The target, a CdiI immunity protein domain-containing protein from Suttonella ornithocola: MNEELDNLLCEKYPKIFALRHDENSCMSRGFECGEGWFDLIDTLCASIQSYIDQENEAGNPVKQVVARQVKEKLYTLRFYYNAKEVNDPFIDGMIYFAERISEKIPQE
The starting binder, a nanobody (VHH): QVQLQESGGGLVQPGGSLRLSCAASGDTFLIFIMGWYRQSPGKQRELVATILPNGVTRHVYSVKGRFTISRENAKNAWYLQMNSLKPEDTGVYYCHAILLFRGESWGQGTQVTVSS

Predicted structure:
Amino acid sequence: MNEELDNLLCEKYPKIFALRHDENSCMSRGFECGEGWFDLIDTLCASIQSYIDQENEAGNPVKQVVARQVKEKLYTLRFYYNAKEVNDPFIDGMIYFAERISEKIPQE
Amino acid sequence: QVQLQESGGGLVQPGGSLRLSCAASGDTFLIFIMGWYRQSPGKQRELVATILPNGVTRHVYSVKGRFTISRENAKNAWYLQMNSLKPEDTGVYYCHAILLFRGESWGQGTQVTVSS
Repeated sequence: MNEELDNLLCEKYPKIFALRHDENSCMSRGFECGEGWFDLIDTLCASIQSYIDQENEAGNPVKQVVARQVKEKLYTLRFYYNAKEVNDPFIDGMIYFAERISEKIPQE
Repeated sequence: QVQLQESGGGLVQPGGSLRLSCAASGDTFLIFIMGWYRQSPGKQRELVATILPNGVTRHVYSVKGRFTISRENAKNAWYLQMNSLKPEDTGVYYCHAILLFRGESWGQGTQVTVSS
């Protein structure tokens, strides 16, 4: 993904992409996919962060999603995150569905 | 574009039940997250429940055990079964969809009145 869109995603979702410049994380490689998935990733991250914020504000603790790697593999979006720590079926479901839909969207 | 239409609202006594329906039309393949919101008089619109296309659900605590969101993919529809209704459940109920590519769609709303 080009530098402009990479920066935009990280500026919009700084908590999710907190590891973007951590050399010990695969996320330091940036978004290893085409620009055609920018809107899909943006929609996914907005939905995840809104859910986390709404639940925590309501007093229902939800751990922050932190992306560890975002890439294309076998024509499918792969969104890797701190799943064991978060342990939330609704977040897992959002990510799973976004990954399946990516198979129908040209990434270029 | 996705259009949403609610039905099933009405007047009911406390302890009663209602089932709301939402029918989606248009580019329904864009629907990412489906849900229901409500707005009580003098209050802001608030989330009630959401459902993902794979059937995973979320309900706010004030309705857990009383309301159930469900979906019917073949009809591009989702439902809110409301049991054990209370006067504080009174309001306008909106179906809602989050769409791929940063959009959302709202229904026009259906009135639910729980009168003691």

CdiI proteins protect bacteria from the toxins that neighbouring cells deliver on contact. Residues are numbered sequentially along each chain shown, so the binder's numbers may differ from standard antibody schemes.

The site on the target is mostly helical. Its middle is greasy: L40, L44, P89, F90, M94, F97, A98 and I101, with G93 among them. Around these sit more polar residues: D39, T43, S47, Y51, Q54 and E55. G36 and I105 lie in loops.

The starting binder meets this surface with all three of its variable loops. In CDR1, F32 lies against T43, L44, M94, F97 and A98 of the target. In CDR2, L52 and V56 cover F90, and R58 reaches Y51 and E55. In CDR3, L100 touches I101, while F101 sits against D39 and I105 and its backbone hydrogen-bonds to T43.

Everything said here about structure and binding is what a structure prediction model leads us to expect; none of it has been measured, and real binding may differ.

Each round swaps one or two binder residues in the baseline, meaning the best design so far. Try to guess each answer before reading on.

## Round 1: V56W

Is the V56W variant predicted to be the better binder here? No, it is predicted worse, so the starting design stays the baseline. V56 sits in CDR2, where its small greasy side chain rests against the target's F90. The model cannot settle on a position for W56, so there are no new contacts to read with any trust. Tryptophan is greasy too, but far larger than valine, and its bulk may be hard to fit in this spot.

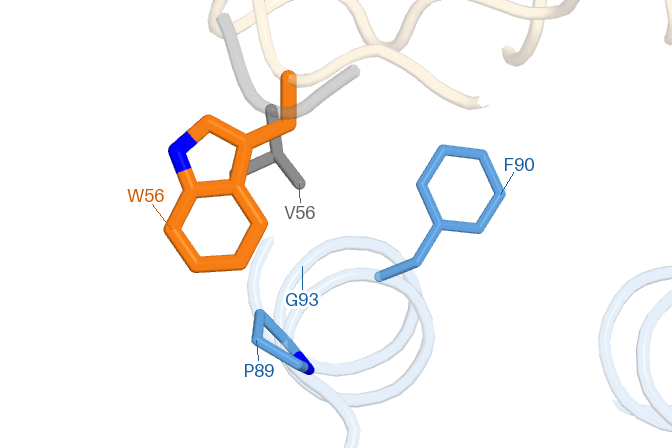
V56W in close-up, with the old side chain in gray, the new one in orange and the target's P89, F90 and G93 in blue. Only one of the repeated predictions is pictured each time, with dashes for its possible hydrogen bonds; the description keeps to bonds found in a majority of the models.

## Round 2: T50S

How does T50S change affinity for the target? It probably raises it, and by a large predicted margin, so the baseline now carries S50. This CDR2 residue touches the target's F90 both before and after the swap. The only listed change is a loss elsewhere: the binder's F32 no longer reaches A98. Serine is slightly smaller than threonine, having one methyl group less, and that may ease the fit beside F90. Still, the contacts do not really account for so large a gain.

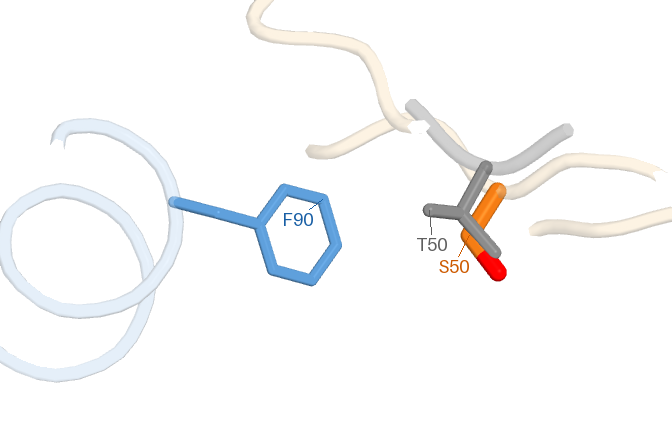
T50S in close-up, beside F90 of the target.

## Round 3: R58S

I'm working through a panel of designs and would appreciate your view: does R58S make the binder stick better to the target? No, it is predicted to make binding much worse, and the baseline is unchanged. R58, in CDR2, does several jobs at once. It lies against Y51 and F90, hydrogen-bonds to Q54 and forms a salt bridge with E55. S58 has no position the model trusts. Serine is short and uncharged, so it cannot replace the salt bridge and probably cannot span the same distance either.

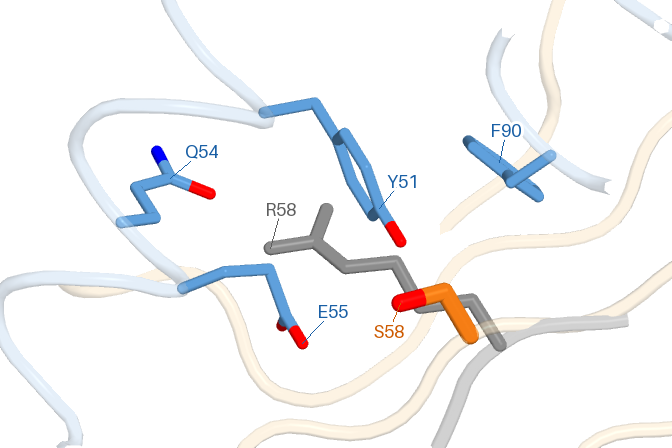
R58S in close-up, with Y51, Q54, E55 and F90 of the target.

## Round 4: S50T/V56L

Does the pair S50T/V56L do anything to binding at all? Yes, it is predicted to weaken it a great deal, so S50 and V56 both stay. S50T undoes the swap from round 2. In the baseline, S50 touches the target's F90, and V56 lies against P89 and F90. Neither T50 nor L56 is placed with confidence. Since T50S on its own brought a large predicted gain, its reversal plausibly accounts for much of this loss. What V56L adds cannot be separated out here.

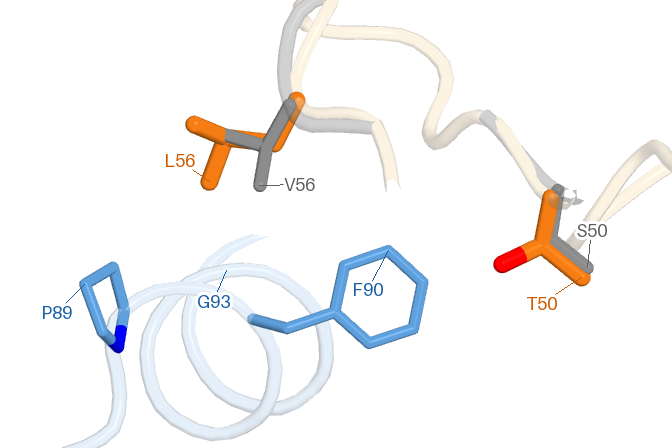
S50T and V56L in close-up, near P89, F90 and G93 of the target.

## Round 5: F32Q/I98N

Is the F32Q/I98N variant predicted to be the better binder here? Yes, it is predicted better, and both swaps enter the baseline. F32, in CDR1, lay against T43, L44, M94 and F97. Q32 keeps only F97 from that group but gains a hydrogen bond to S47. In CDR3, I98 merely grazed T43 and S47, whereas N98 hydrogen-bonds to S47. Elsewhere, L100 picks up F97 and A98, and I33 trades M94 for F90. The likely benefit is that two polar side chains now answer a polar target residue, although the round cannot say which swap matters more.

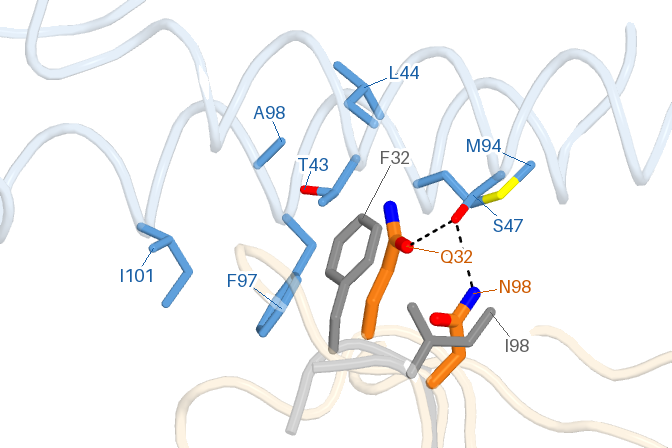
F32Q and I98N in close-up, with T43, L44, S47, M94, F97, A98 and I101 of the target.

## Round 6: S50A

How does S50A change affinity for the target? It probably lowers it, so S50 stays in the baseline. The local contact does not shrink: S50 only brushes F90, while A50 rests against it more fully. The changes elsewhere are mixed. L100 gains T43, but R58 loses its hydrogen bond to Q54. Alanine is about serine's size but lacks the hydroxyl group, so the polarity of serine may matter here. That is a tentative reading, because no hydrogen bond from S50 to the target is seen.

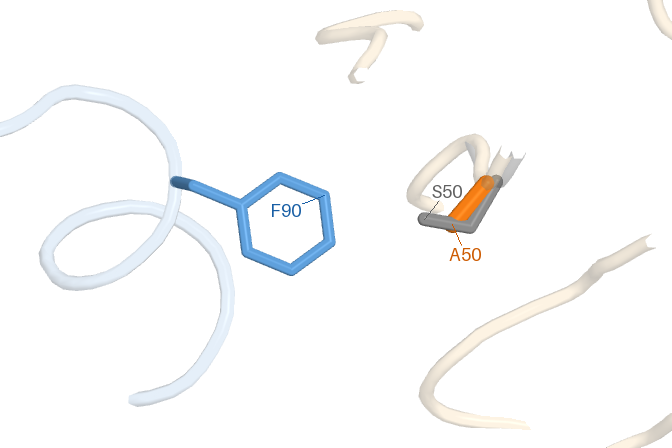
S50A in close-up, beside F90 of the target.

## Round 7: Q32V

Another from the panel, and again your view is welcome: does Q32V make the binder stick better to the target? No, binding is predicted to become much worse, and Q32 remains. In the baseline, Q32 hydrogen-bonds to S47 and lies against F97. V32 is not placed with any confidence. The chemistry offers a simple suggestion: valine's side chain is purely greasy and cannot form a hydrogen bond, so the link to S47 cannot be kept.

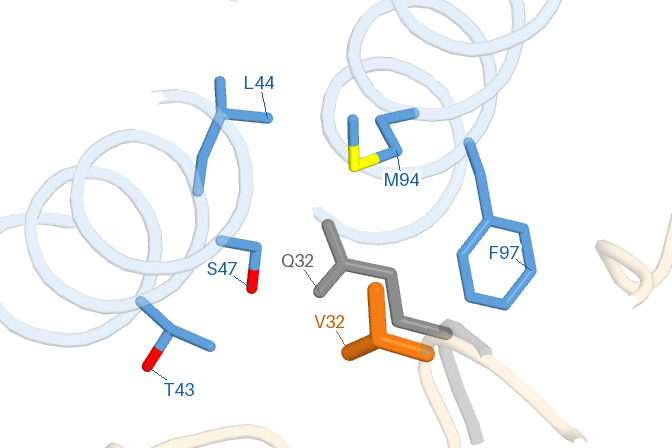
Q32V in close-up, with T43, L44, S47, M94 and F97 of the target.

## Round 8: N98G

Does N98G do anything to binding at all? Yes, it is predicted to weaken it strongly, so N98 is kept. This CDR3 asparagine hydrogen-bonds to S47. Glycine has no side chain to do the same, and G98 holds no lasting contact with the target. Nearby, I33 loses F90 and L100 loses A98. The backbone of R102 does gain a hydrogen bond to T43, but in the prediction this does not make up for the rest. Losing the polar side chain is the likeliest cause.

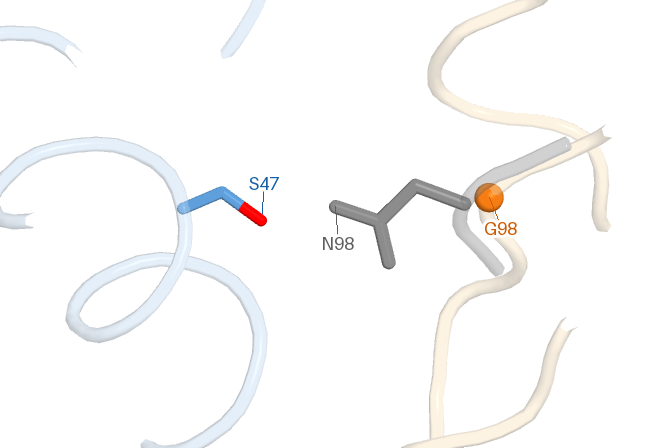
N98G in close-up, beside S47 of the target.

## Round 9: Q32F/V56E

Is the Q32F/V56E variant predicted to be the better binder here? No, it is predicted much worse, and the baseline holds. Q32F brings back the starting residue in CDR1. F32 lies against S47, M94 and F97, which is more surface than Q32 covers, but the hydrogen bond to S47 is gone. In CDR2, V56 touched P89 and F90, while E56 keeps only P89. A charged side chain is a poor match for greasy F90, and phenylalanine cannot replace glutamine's hydrogen bond. Either swap could be costly, and the pair does not show how the loss is shared.

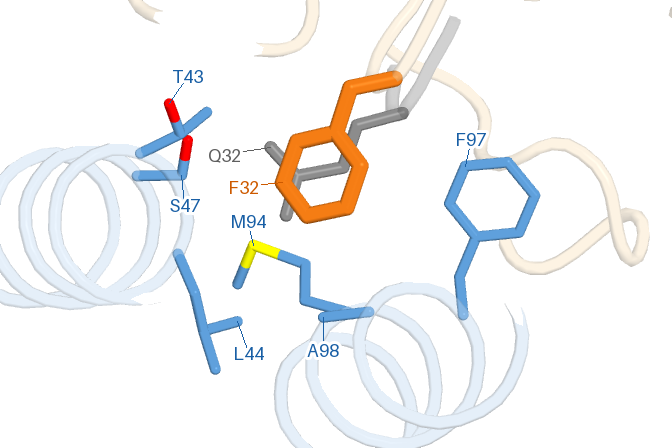
Q32F in close-up, with T43, L44, S47, M94, F97 and A98 of the target.

## Round 10: S50T/N98T

How does the pair S50T/N98T change affinity for the target? It probably lowers it, by a large predicted margin, and neither swap is kept. S50 only brushes F90, and N98 holds the hydrogen bond to S47. Neither threonine is positioned confidently, so their contacts cannot be compared. Threonine can form hydrogen bonds, but it is shorter than asparagine and may not reach S47. The S50T half also reverses a swap that helped on its own in round 2, so the blame cannot be pinned on position 98.

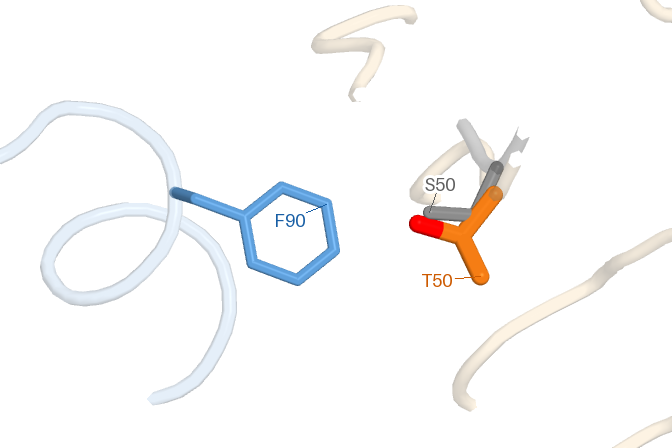
S50T in close-up, beside F90 of the target.

## Round 11: R102W

One more where your view would help: does R102W make the binder stick better to the target? Yes, it is predicted to improve binding, and W102 joins the baseline. The residue itself does little at the interface. R102 grazes D39 and T43, and W102 grazes only T43. The gains appear elsewhere: the side chain of Q32 adds a hydrogen bond to the backbone of M94, I33 now rests against M94, and L100 reaches L44. These extra contacts fit the better prediction, but nothing in them shows why tryptophan at 102 should bring them about.

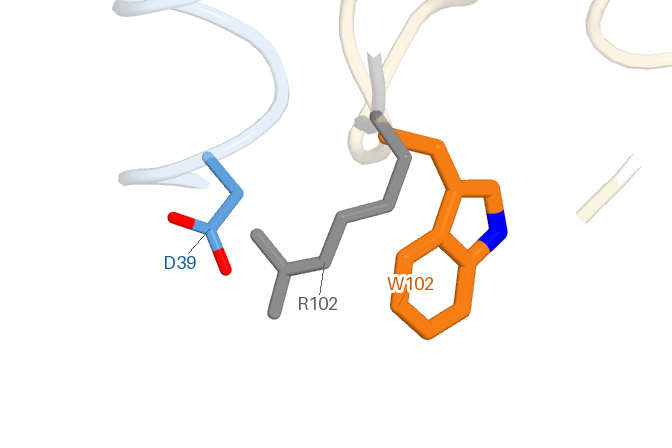
R102W in close-up, near D39 of the target.

## Round 12: F29Y/L52E

Does the pair F29Y/L52E do anything to binding at all? Yes, it is predicted to weaken it severely, so F29 and L52 stay. F29, in CDR1, makes only light contact with F97 and I101. L52, in CDR2, is much more involved, lying against F90, G93 and M94. The model is unsure where either new side chain goes. Putting a negative charge where leucine met a greasy surface is the more obvious problem, although F29Y was not tested separately.

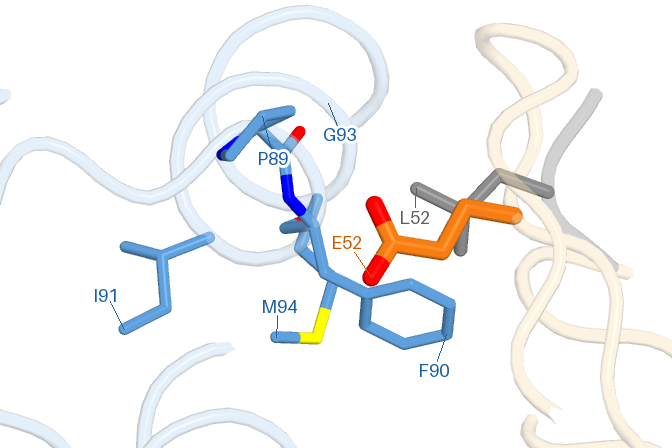
L52E laid onto the earlier design's pose, with P89, F90, I91, G93 and M94 of the target.

## Round 13: R58S

Is the R58S variant, now built on the newer baseline, predicted to be the better binder here? No, it is predicted much worse, just as in round 3, and R58 stays. In this baseline, the arginine lies against Y51 and F90 and hydrogen-bonds to Q54; the salt bridge to E55 is not listed this time. S58 again has no dependable position. Serine is probably too small to cover Y51 and F90 while also reaching Q54, so the arginine seems to matter even without the salt bridge.

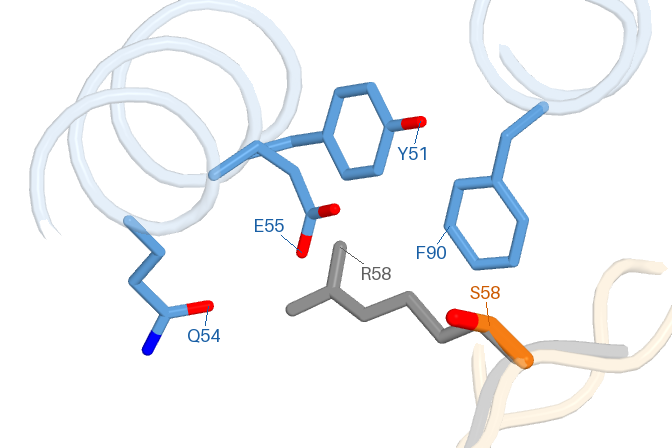
R58S laid onto the earlier design's pose, with Y51, Q54, E55 and F90 of the target.

## Round 14: F29Y/L99K

How does the pair F29Y/L99K change affinity for the target? It probably lowers it by a wide margin, and the baseline is unchanged. Neither original residue does much: F29 grazes F97 and I101, and L99 grazes T43. Y29 and K99 hold no stable contact at all. The larger change is next door, where Q32 loses both its hydrogen bond to the backbone of M94 and its packing there, and I33 also loses M94. Swapping a greasy leucine for a charged lysine may unsettle this region, but the pair leaves the cause open.

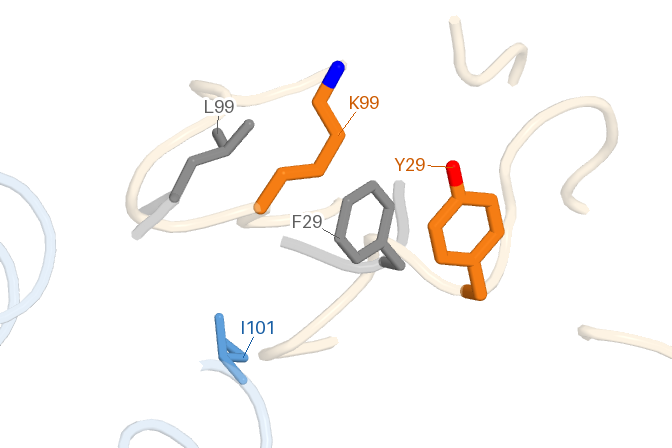
F29Y and L99K in close-up, near I101 of the target.

## Round 15: L30P

A further design for your opinion: does L30P make the binder stick better to the target? No, it is predicted to make binding much worse, so L30 remains. In CDR1, L30 only skims F97 and I101, and P30 cannot be placed reliably. Losing such light contacts hardly explains so large a predicted drop. Proline is more rigid than other residues, so the swap may disturb the shape of the loop, but the contacts do not show this directly.

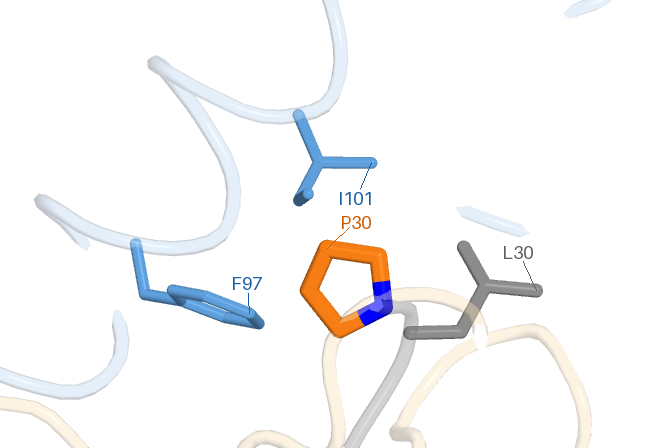
L30P laid onto the earlier design's pose, with F97 and I101 of the target.

## Round 16: P53Y

Does P53Y do anything to binding at all? Yes, it is predicted to weaken it greatly, and P53 stays in the baseline. This is a useful warning about counting contacts. In CDR2, P53 lies against F97. Y53 keeps F97 and adds G93, so the local picture looks richer, yet the prediction falls sharply. Tyrosine is much bulkier than proline, and making room for it may cost more than the extra contact returns. The contacts alone do not settle the matter.

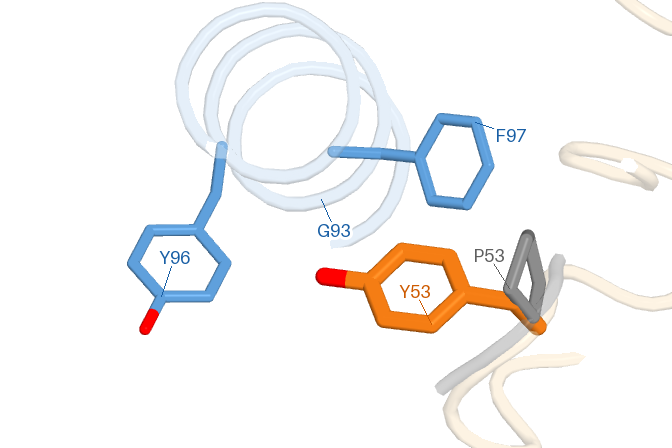
P53Y in close-up, with G93, Y96 and F97 of the target.

## Round 17: Q32L

Is the Q32L variant predicted to be the better binder here? No, it is predicted much worse, and Q32 is kept. This swap makes a clean comparison, because L32 still lies against M94 and F97 as Q32 did. What disappears is the pair of hydrogen bonds, one to S47 and one to the backbone of M94. L100 also loses L44 and A98. Leucine is close to glutamine in size but has no polar group, so the missing hydrogen bonds are the likely reason.

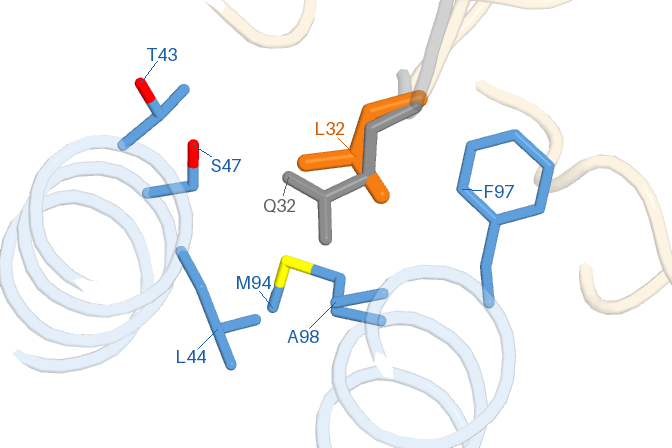
Q32L in close-up, with T43, L44, S47, M94, F97 and A98 of the target.

## Round 18: F101L

How does F101L change affinity for the target? It probably lowers it substantially, so F101 stays. At this CDR3 position, both side chains lie against D39, L40 and I105. The difference is that the backbone hydrogen bond from residue 101 to T43 is lost with leucine. L100 also shifts, gaining T43 and losing L44. Leucine is greasy but smaller than phenylalanine and not aromatic, so it may not hold this stretch of the loop in place as well.

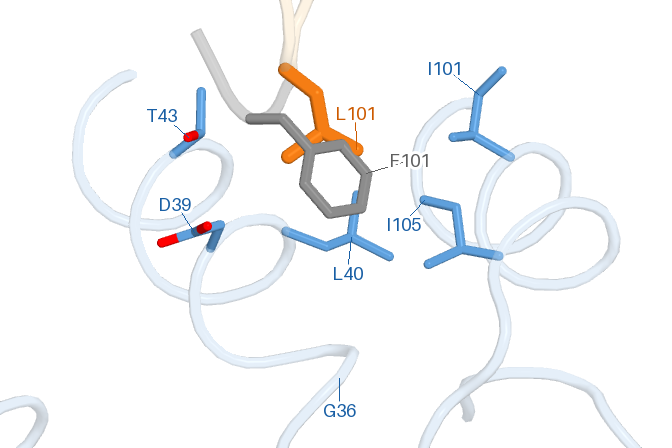
F101L in close-up, with G36, D39, L40, T43, I101 and I105 of the target.

## Round 19: Q32R/F101I

I'd value your view on this pair as well: does Q32R/F101I make the binder stick better to the target? No, it is predicted to make binding much worse, and the baseline stands. Q32 brings hydrogen bonds to S47 and to the backbone of M94, along with contact to M94 and F97. F101 covers D39, L40 and I105, and its backbone bonds to T43. Neither replacement is placed with confidence. Arginine is larger than glutamine and charged, which may suit the greasy surroundings poorly, while isoleucine lacks phenylalanine's aromatic ring. The two effects cannot be told apart.

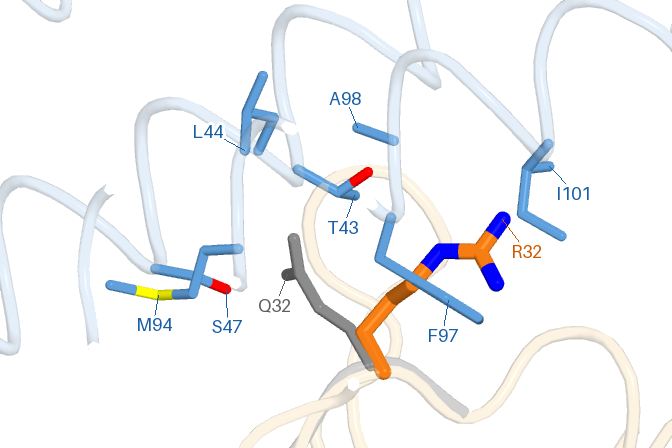
Q32R laid onto the earlier design's pose, with T43, L44, S47, M94, F97, A98 and I101 of the target.

## Where the design ends up

The best design overall is the baseline from round 11. It carries T50S, F32Q, I98N and R102W, and is predicted to bind far better than the start. The model is confident of its interface.

The final binder: QVQLQESGGGLVQPGGSLRLSCAASGDTFLIQIMGWYRQSPGKQRELVASILPNGVTRHVYSVKGRFTISRENAKNAWYLQMNSLKPEDTGVYYCHANLLFWGESWGQGTQVTVSS

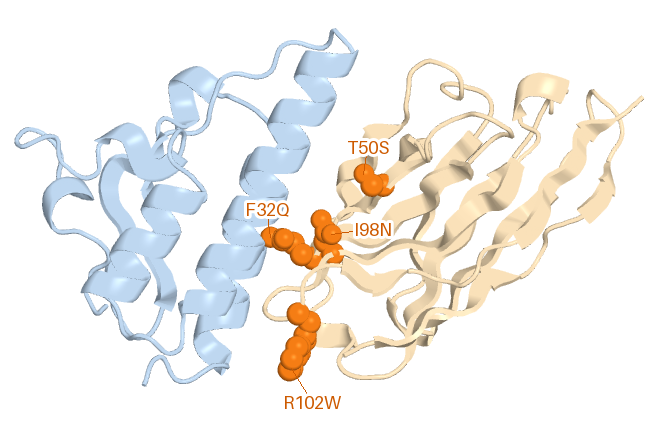
The whole final complex, with the target in pale blue, the binder in pale orange and the side chains that differ from the start shown as orange spheres.

## What this target wants from a binder

The predictions favor a greasy core with a few well-placed polar contacts. In CDR2, L52 and V56 cover the area around F90, and the variants tried there do poorly: tryptophan at 56 alone, and leucine or glutamate at 56 and glutamate at 52 in pairs. P53 is best left compact, since tyrosine loses out despite touching more of the target. Position 50 favors serine over both threonine and alanine, though the contacts do not fully say why.

R58 needs to be long and able to hydrogen-bond. Serine fails there in two different baselines, which makes this one of the firmer lessons.

Position 32 favors glutamine, which can bond to S47 and the M94 backbone while still lying against F97. Valine and leucine each do much worse alone; phenylalanine and arginine were tried there only alongside other swaps. N98 also serves S47. Glycine fails there, and threonine remains uncertain because it was tested in a pair.

F101 favors an aromatic side chain, with leucine much worse alone and isoleucine tested only in a pair. I33 and L100 touch much of the greasy surface but were never swapped, so their importance is inferred from contacts only. Tryptophan at 102 is predicted to help, for reasons that stay unclear.

What to avoid, then, is charge against the greasy patch, extra bulk at 53 and 56, proline at 30, and giving up a hydrogen bond simply to gain more greasy contact.